The target is a WYL domain-containing protein from Nocardioides.

Target sequence: MGQPAAKVVRRLTRAHEKDRAVRLRLGGRRRPTWGYVLALTDSWVVVHVLTDGYFLDEVTLVRLQDVERVDKDPAPDFTRRVVDGLGVPVATLDAAPGATLGLLLRSLADRGRLVLLHQRVAPDYLHVEVGIILAVGKKHLKFHAVKGDGRWWPTWGRRQLARIERVSVGGRYLAALERFGDPPPAHDTGS

Starting binder: MYHVNTVPYEELDAFLKQAFIEYPDATVYAVRDGDRYVPIVDDGKGRQLTSEEVMAIANRVRR

Modelled complex:
Amino acid sequence: MGQPAAKVVRRLTRAHEKDRAVRLRLGGRRRPTWGYVLALTDSWVVVHVLTDGYFLDEVTLVRLQDVERVDKDPAPDFTRRVVDGLGVPVATLDAAPGATLGLLLRSLADRGRLVLLHQRVAPDYLHVEVGIILAVGKKHLKFHAVKGDGRWWPTWGRRQLARIERVSVGGRYLAALERFGDPPPAHDTGS
Amino acid sequence: MYHVNTVPYEELDAFLKQAFIEYPDATVYAVRDGDRYVPIVDDGKGRQLTSEEVMAIANRVRR
Repeated sequence: MGQPAAKVVRRLTRAHEKDRAVRLRLGGRRRPTWGYVLALTDSWVVVHVLTDGYFLDEVTLVRLQDVERVDKDPAPDFTRRVVDGLGVPVATLDAAPGATLGLLLRSLADRGRLVLLHQRVAPDYLHVEVGIILAVGKKHLKFHAVKGDGRWWPTWGRRQLARIERVSVGGRYLAALERFGDPPPAHDTGS
Repeated sequence: MYHVNTVPYEELDAFLKQAFIEYPDATVYAVRDGDRYVPIVDDGKGRQLTSEEVMAIANRVRR
């Protein structure tokens, strides 16, 4: 786990420029992440994920350093044709190469939009939760977690940006919670 | 190594979703065990799920 390989960056850049799906092999994982590159920064790649065949689902932020290999889609024109025919548009995202995670989260997580977070809270411990981002500061974000049945935890709390390893937004599961869960409580987070 | 109640990293989202279906008040953590994770589920009512209960969730996700 170190600096992203030049080959990985080159392949992600080309796929992004050509609007072609890619398959990302992430460290220690058996199944590739398949989808469209929406943005590539110095530290993050943003992918609109394909699941269950050609169905666009969530948008996922992955640390670039976690990408071990990038494989081409074997039939990129066919993949795009099916995706377009299924009627869910590939998302767009404008991000500068120097964009931080915080800037990406401000762009992706509109007010009230649910995200799924993976946080490394200790070297061997991940915390996995769903909620909304209320505000993004320099080192922390303010986060209000939701329960599995759409009720909200009583209070919001801070999450350290440096501990975040993966964020997902959108997709079928989170959209269902957004649409059918309780409305978010009113917040005054200041900044 | 025998990993009856572990999930690979890429299945943690599905595990969380399944845990939420079965235990809506759940808080989910995962402890790294090599390239896999042992989920830990607090049911939100003062009880941590047993290994058997965690394994049941993991098995439903694995398929």

All structures and binding outcomes here are computational predictions, and none has been measured.

What happens if we mutate the starting binder, our first reference, with Tyr9 to Lys, Glu10 to Gln and Ala30 to Glu? Computed binding goes down sharply. In the reference, Tyr9 hydrogen-bonds to target His118, Glu10 rests against target Arg29, and Ala30 pairs its backbone with target Leu126. The variant cannot be placed reliably on the target, so its contacts offer no explanation.

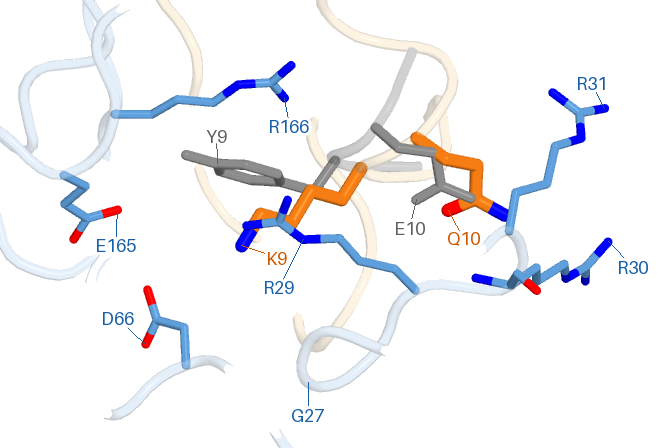
Tyr9 to Lys and Glu10 to Gln are overlaid on the reference pose, with old side chains gray, new ones orange, and target residues, including Arg29, Arg31 and Arg166, blue. Throughout, dashed lines are the polar contacts of just the one model drawn; a bond that most other predictions lack is treated as absent in the text.

How does the binder fare with Phe20 to Ile, Ala30 to Phe and Asp35 to Glu? Its computed binding goes down. Phe20, in the first helix, lies against target Val130, Lys147 and Gly148, whereas the smaller Ile reaches only Gly148. Phe30 adds contact with target Val128, but binder Tyr9 loses target Leu126. Either rearrangement could be costly; loop position 35 hardly participates.

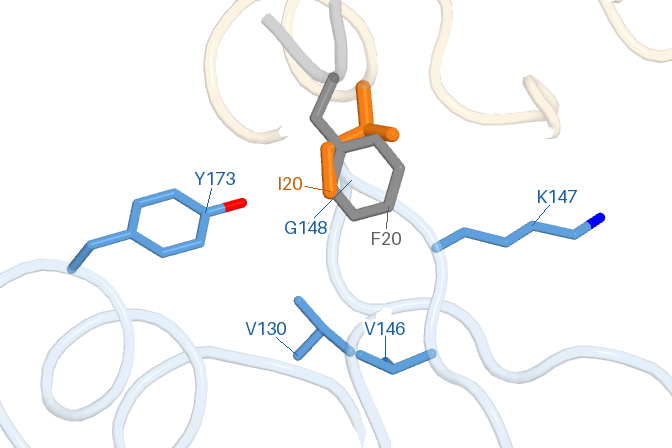
Phe20 to Ile is shown beside target Val130, Lys147 and Gly148.

What about Tyr9 to Ala, Gln18 to Ser and Pro39 to Val? Computed binding stays about level, and we keep the reference. Ala9 gives up the ring's contacts with target His118 and Leu126, while the other mutations lie off the interface. New contacts, such as binder Ile21 against target Tyr173, may compensate.

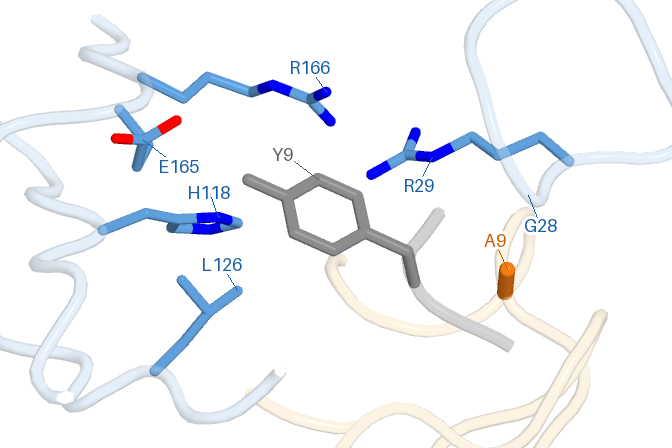
Tyr9 to Ala appears with target Arg29, His118 and Leu126.

What does Pro8 to Arg do alone? Computed binding goes up, making this the new reference. The proline, in the loop before the first helix, has no lasting target contact, but Arg8 lies against target Arg30. Both are positive, so the added packing, or a loop freed from proline's rigidity, presumably outweighs the repulsion.

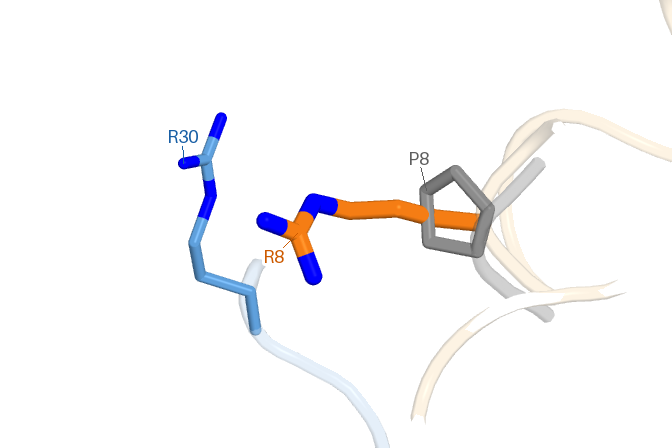
Pro8 to Arg is drawn next to target Arg30.

Where do Asn5 to Tyr, Arg8 to Glu and Ala30 to Ser take us? Computed binding goes far down. Despite its complementary charge, Glu8 only grazes target Arg30 and Arg31. Ser30 keeps the backbone bond to target Leu126, but binder Arg32 loses its salt bridge to target Asp124. Tyr5 stays off the interface, and this step isolates no single cause.

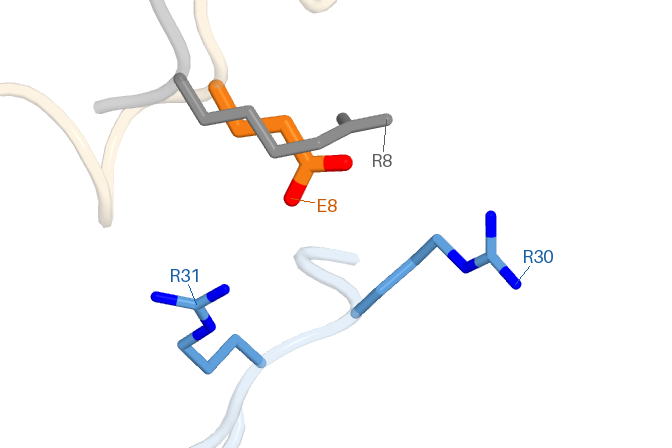
Arg8 to Glu is shown with target Arg30 and Arg31.

What follows from Val28 to Ile, Arg32 to Lys and Tyr37 to Glu, all in the binder's strands? This step sends computed binding down. The backbone bonds survive, but Lys32 lacks the salt bridge to target Asp124, and Glu37 loses tyrosine's hydrogen bond to target Arg120 and its packing against target Leu126. Side chains evidently may matter even where strand pairing holds.

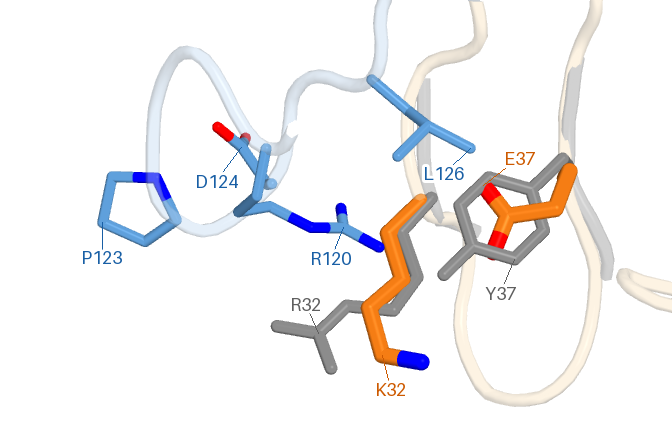
Arg32 to Lys and Tyr37 to Glu appear beside target Arg120, Asp124 and Leu126.

And if we combine Arg8 to Pro with Phe20 to Arg? Computed binding goes down. Arg20 retains the ring's packing partners and adds hydrogen bonds to target Tyr173 and the backbone of target Val146 and Lys147. Pro8, however, surrenders the contact with target Arg30. Undoing that earlier gain could explain the drop, leaving Arg20's effect uncertain.

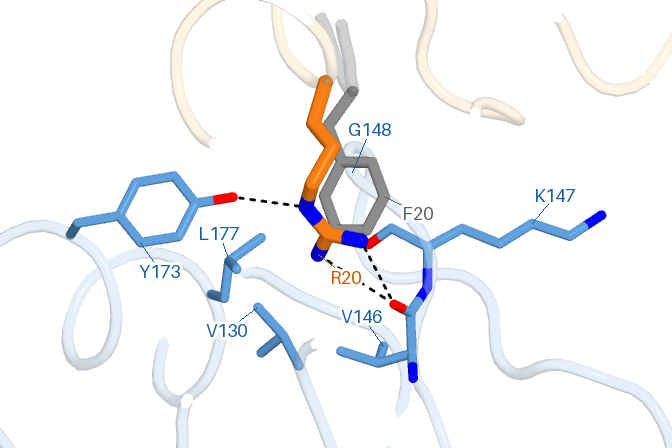
Phe20 to Arg is drawn among target Val130, Val146, Lys147 and Tyr173.

What comes of reversing a loop charge with Asp25 to Lys? Down goes computed binding. Asp25 forms salt bridges with target Lys147 and Arg151, while Lys25 puts a positive charge beside them. A new bridge to target Asp149 apparently cannot repay that cost. As the mutation stands alone, it is good evidence that this site prefers an acid.

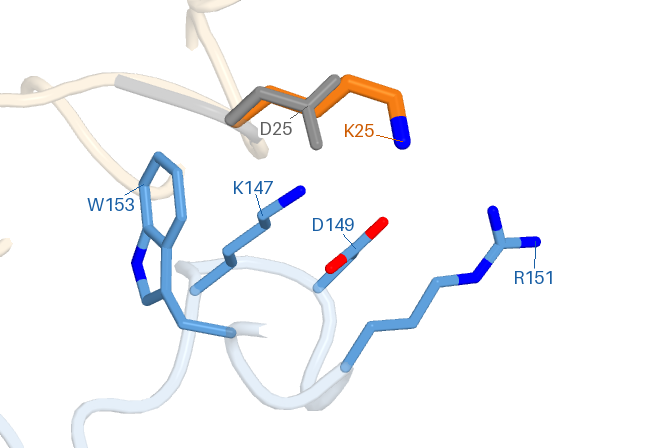
Asp25 to Lys is shown with target Lys147, Asp149 and Arg151.

How do Glu11 to Gln and Ala30 to Ile turn out? They bring computed binding down. Neutral Gln11 loses the helix's salt bridge to target Arg31. Ile30 keeps its backbone pairing, but binder Tyr9 leaves target His118 and Leu126, perhaps displaced by the bulkier strand residue. Either loss could be responsible.

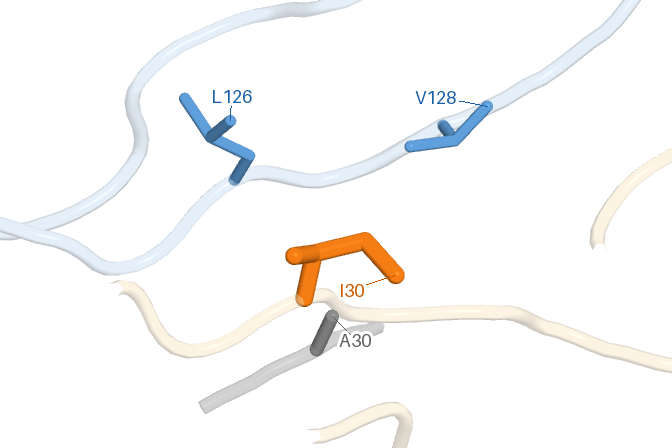
Ala30 to Ile appears next to target Leu126 and Val128.

What would you expect from Leu12 to Ile, Ser51 to Ala and Met55 to Arg? Computed binding goes up, and all three mutations enter the reference. Leu12 touches target His118; Ile12 also reaches target Val128, as binder Val28 now does with its packing. A snugger hydrophobic fit is plausible, although positions 51 and 55, off the interface in the second helix, might help indirectly.

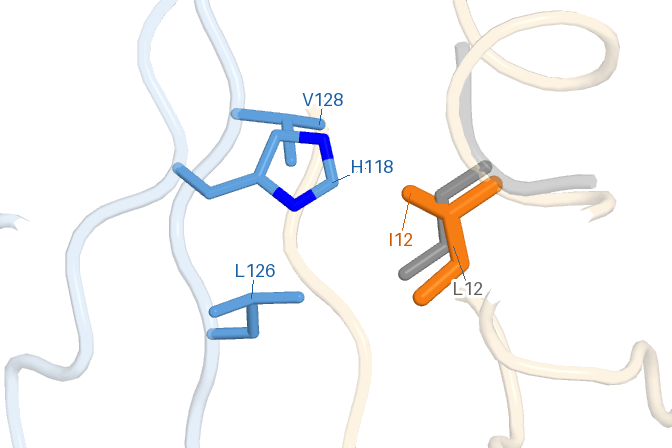
Leu12 to Ile is drawn with target His118, Leu126 and Val128.

What is the effect of Pro24 to Asp with Tyr29 to Thr? Computed binding drops steeply. In the reference, loop residue Pro24 makes a backbone hydrogen bond with target Gly148, and Tyr29 leans on target His127. The variant docks differently, with Asp24 bridging to target Lys138, suggesting that one or both original residues help set the binder's position.

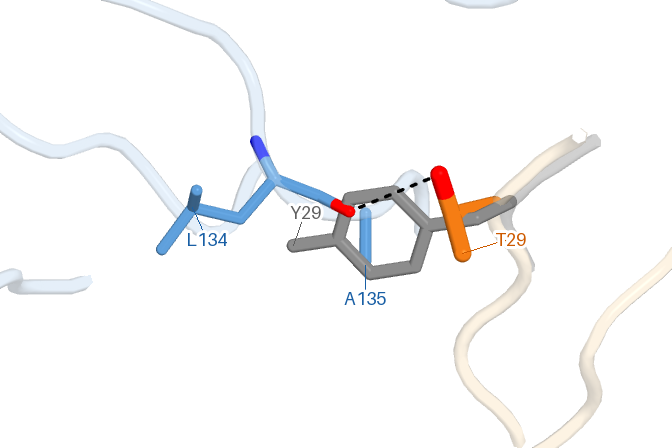
Tyr29 to Thr is shown near target Leu134 and Ala135, with the old binder overlaid on the new pose.

Which way does the step go with Glu10 to Lys and Phe20 to Asn? Computed binding goes down by a wide margin. Lys10 trades glutamate's hydrogen bonds to the backbone of target Arg30 and Arg31 for one to target Pro32, bringing positive charge to an arginine-rich loop. Asn20 loses target Val130 and Lys147. Both mutations plausibly contribute.

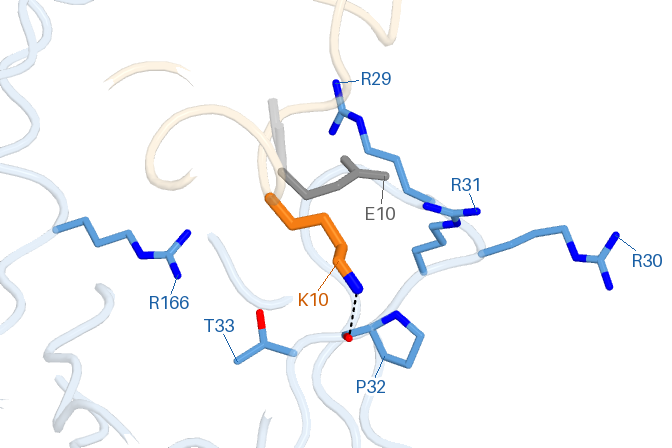
Glu10 to Lys appears beside target Arg29, Arg30, Arg31 and Pro32.

What if we pair Arg8 to Leu with Ala30 to Ser? Computed binding moves down. Leu8 still touches target Arg30, now without charge repulsion, and Ser30 preserves the backbone bond to target Leu126. These contacts do not explain the drop, though serine's hydroxyl may suit its hydrophobic surroundings poorly.

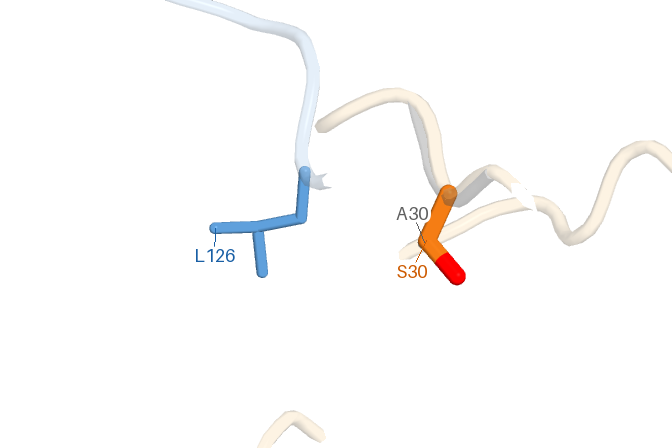
Ala30 to Ser is drawn beside target Leu126.

How about Glu11 to Trp, Asp13 to Glu and Tyr29 to Glu? Computed binding goes down here. Trp11 gains contact with target Arg31, and Glu29 hydrogen-bonds to target Tyr125. But the longer Glu13 loses aspartate's hydrogen bond to target His118 and approaches target Glu58, where repulsion may outweigh the added contacts.

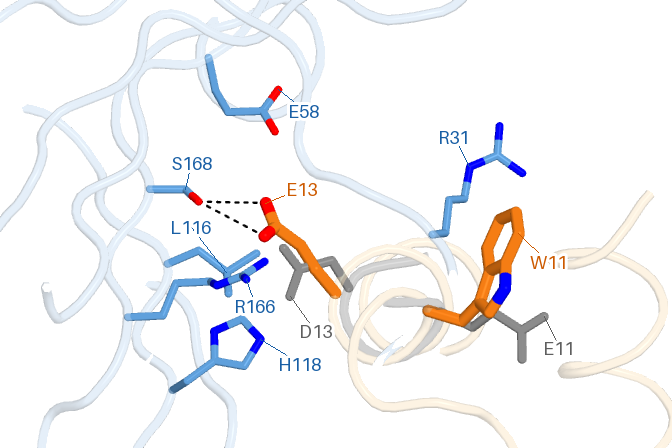
Asp13 to Glu and Glu11 to Trp are shown with target Arg31, Glu58 and His118.

What does Val4 to Pro bring? Computed binding is essentially unchanged, so the reference stands. Neither residue makes sustained contact with the target from this loop position, and the shifts elsewhere seem to balance out.

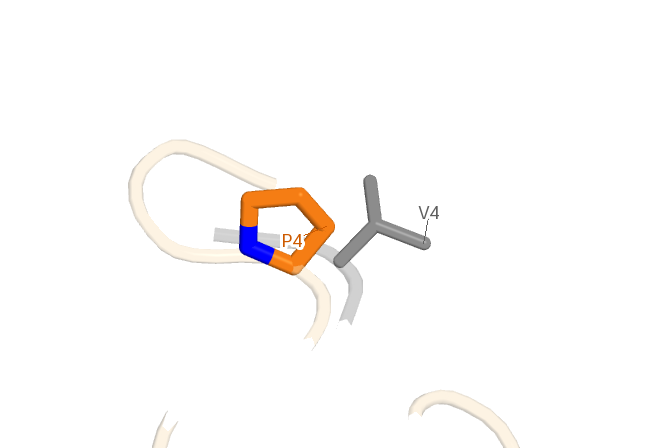
Val4 to Pro is shown with no target residue near enough to draw.

What happens with Tyr9 to Glu and Glu10 to Arg? Computed binding falls a long way. Tyr9 hydrogen-bonds to target His118 and Glu165, whereas Glu9 merely brushes target Arg166. Arg10 loses the bonds to the target loop's backbone and sits beside the like charge of target Arg31. Since an earlier variant tolerates Ala9, the new charges may matter more than the missing ring.

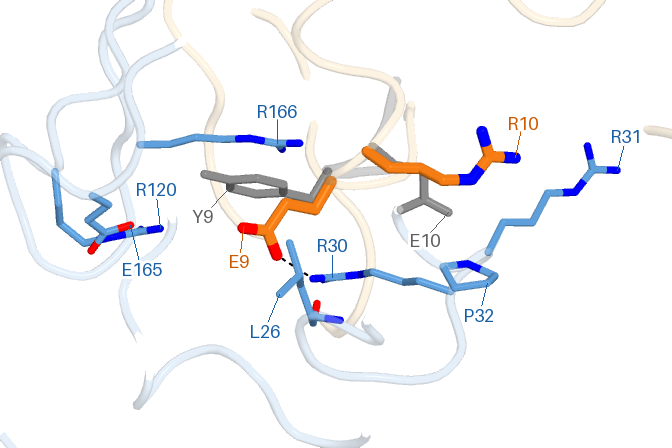
Tyr9 to Glu and Glu10 to Arg appear among target Arg30, Arg31, Glu165 and Arg166.

Where does Arg8 to Glu lead alongside Asp13 to Ser? Computed binding goes up, and both mutations join the reference. Glu8 removes the like-charge pairing with target Arg30 and hydrogen-bonds to the backbone of target Arg29 and Arg30. Ser13 loses the bond to target His118 but stays against target Leu116. Glu8 fares very differently alongside Tyr5 and Ser30, so its companions seem to matter, and neither mutation here earns sole credit.

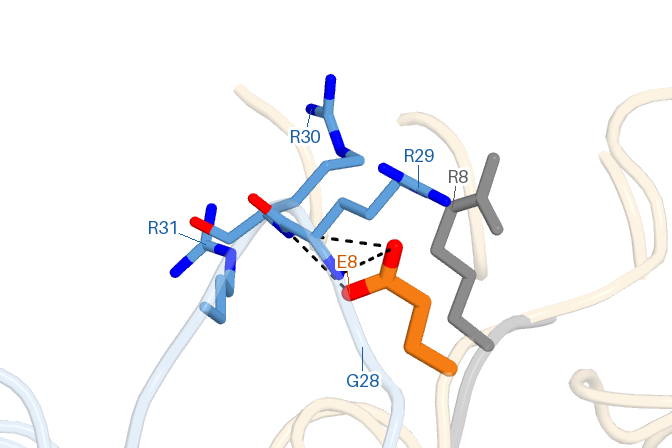
Arg8 to Glu is drawn with target Gly28, Arg29, Arg30 and Arg31.

And what of Glu8 to Gln, Ser13 to Ala and Tyr29 to Phe? Computed binding holds roughly steady, leaving the reference in place. Gln8 bonds instead to the backbone of target Arg31, Ala13 still meets target Leu116, and Phe29 stays against target His127. These similar side chains appear to do similar jobs.

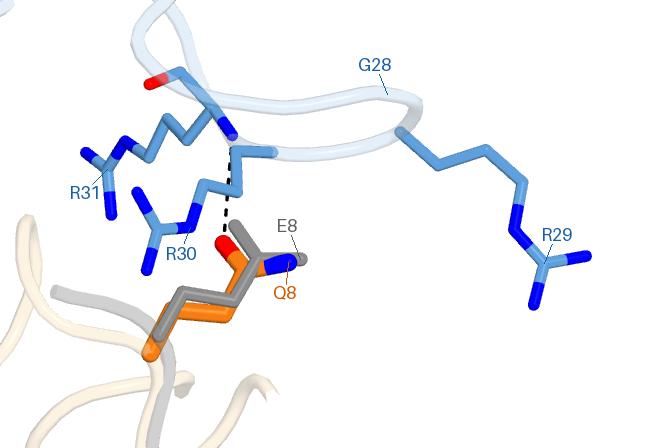
Glu8 to Gln is shown beside target Gly28, Arg29, Arg30 and Arg31.

The best design therefore carries Pro8 to Glu, Leu12 to Ile, Asp13 to Ser, Ser51 to Ala and Met55 to Arg, and its computed binding is far above the starting binder's.

Final binder: MYHVNTVEYEEISAFLKQAFIEYPDATVYAVRDGDRYVPIVDDGKGRQLTAEEVRAIANRVRR

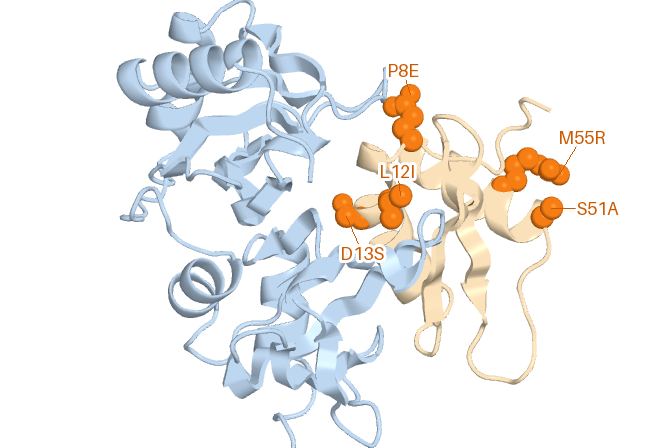
The final complex shows the target in pale blue and the binder in pale orange, with side chains that differ from the start as orange spheres.

So what does this target want? The predictions favor a binder strand whose Val28, Ala30 and Arg32 pair backbones with target Val128, Leu126 and Asp124, beside a helix presenting hydrophobic Ile12, Leu16 and Phe20. They favor binder Asp25 facing target Lys147 and Arg151, and binder Glu10 at the target's arginine-rich loop. Within the binder, they also lean toward a hydrogen-bonding Glu or Gln at 8, a small neutral residue at 13, an aromatic ring at 29, and keeping Pro24 and Tyr37.

The predictions disfavor positive charge at binder positions 10 and 25, either charge at 9, a smaller side chain at 20, and anything larger than Ala at 30. Of these warnings, only the one at 25 rests on a lone mutation; the rest are inferred from mutations made together.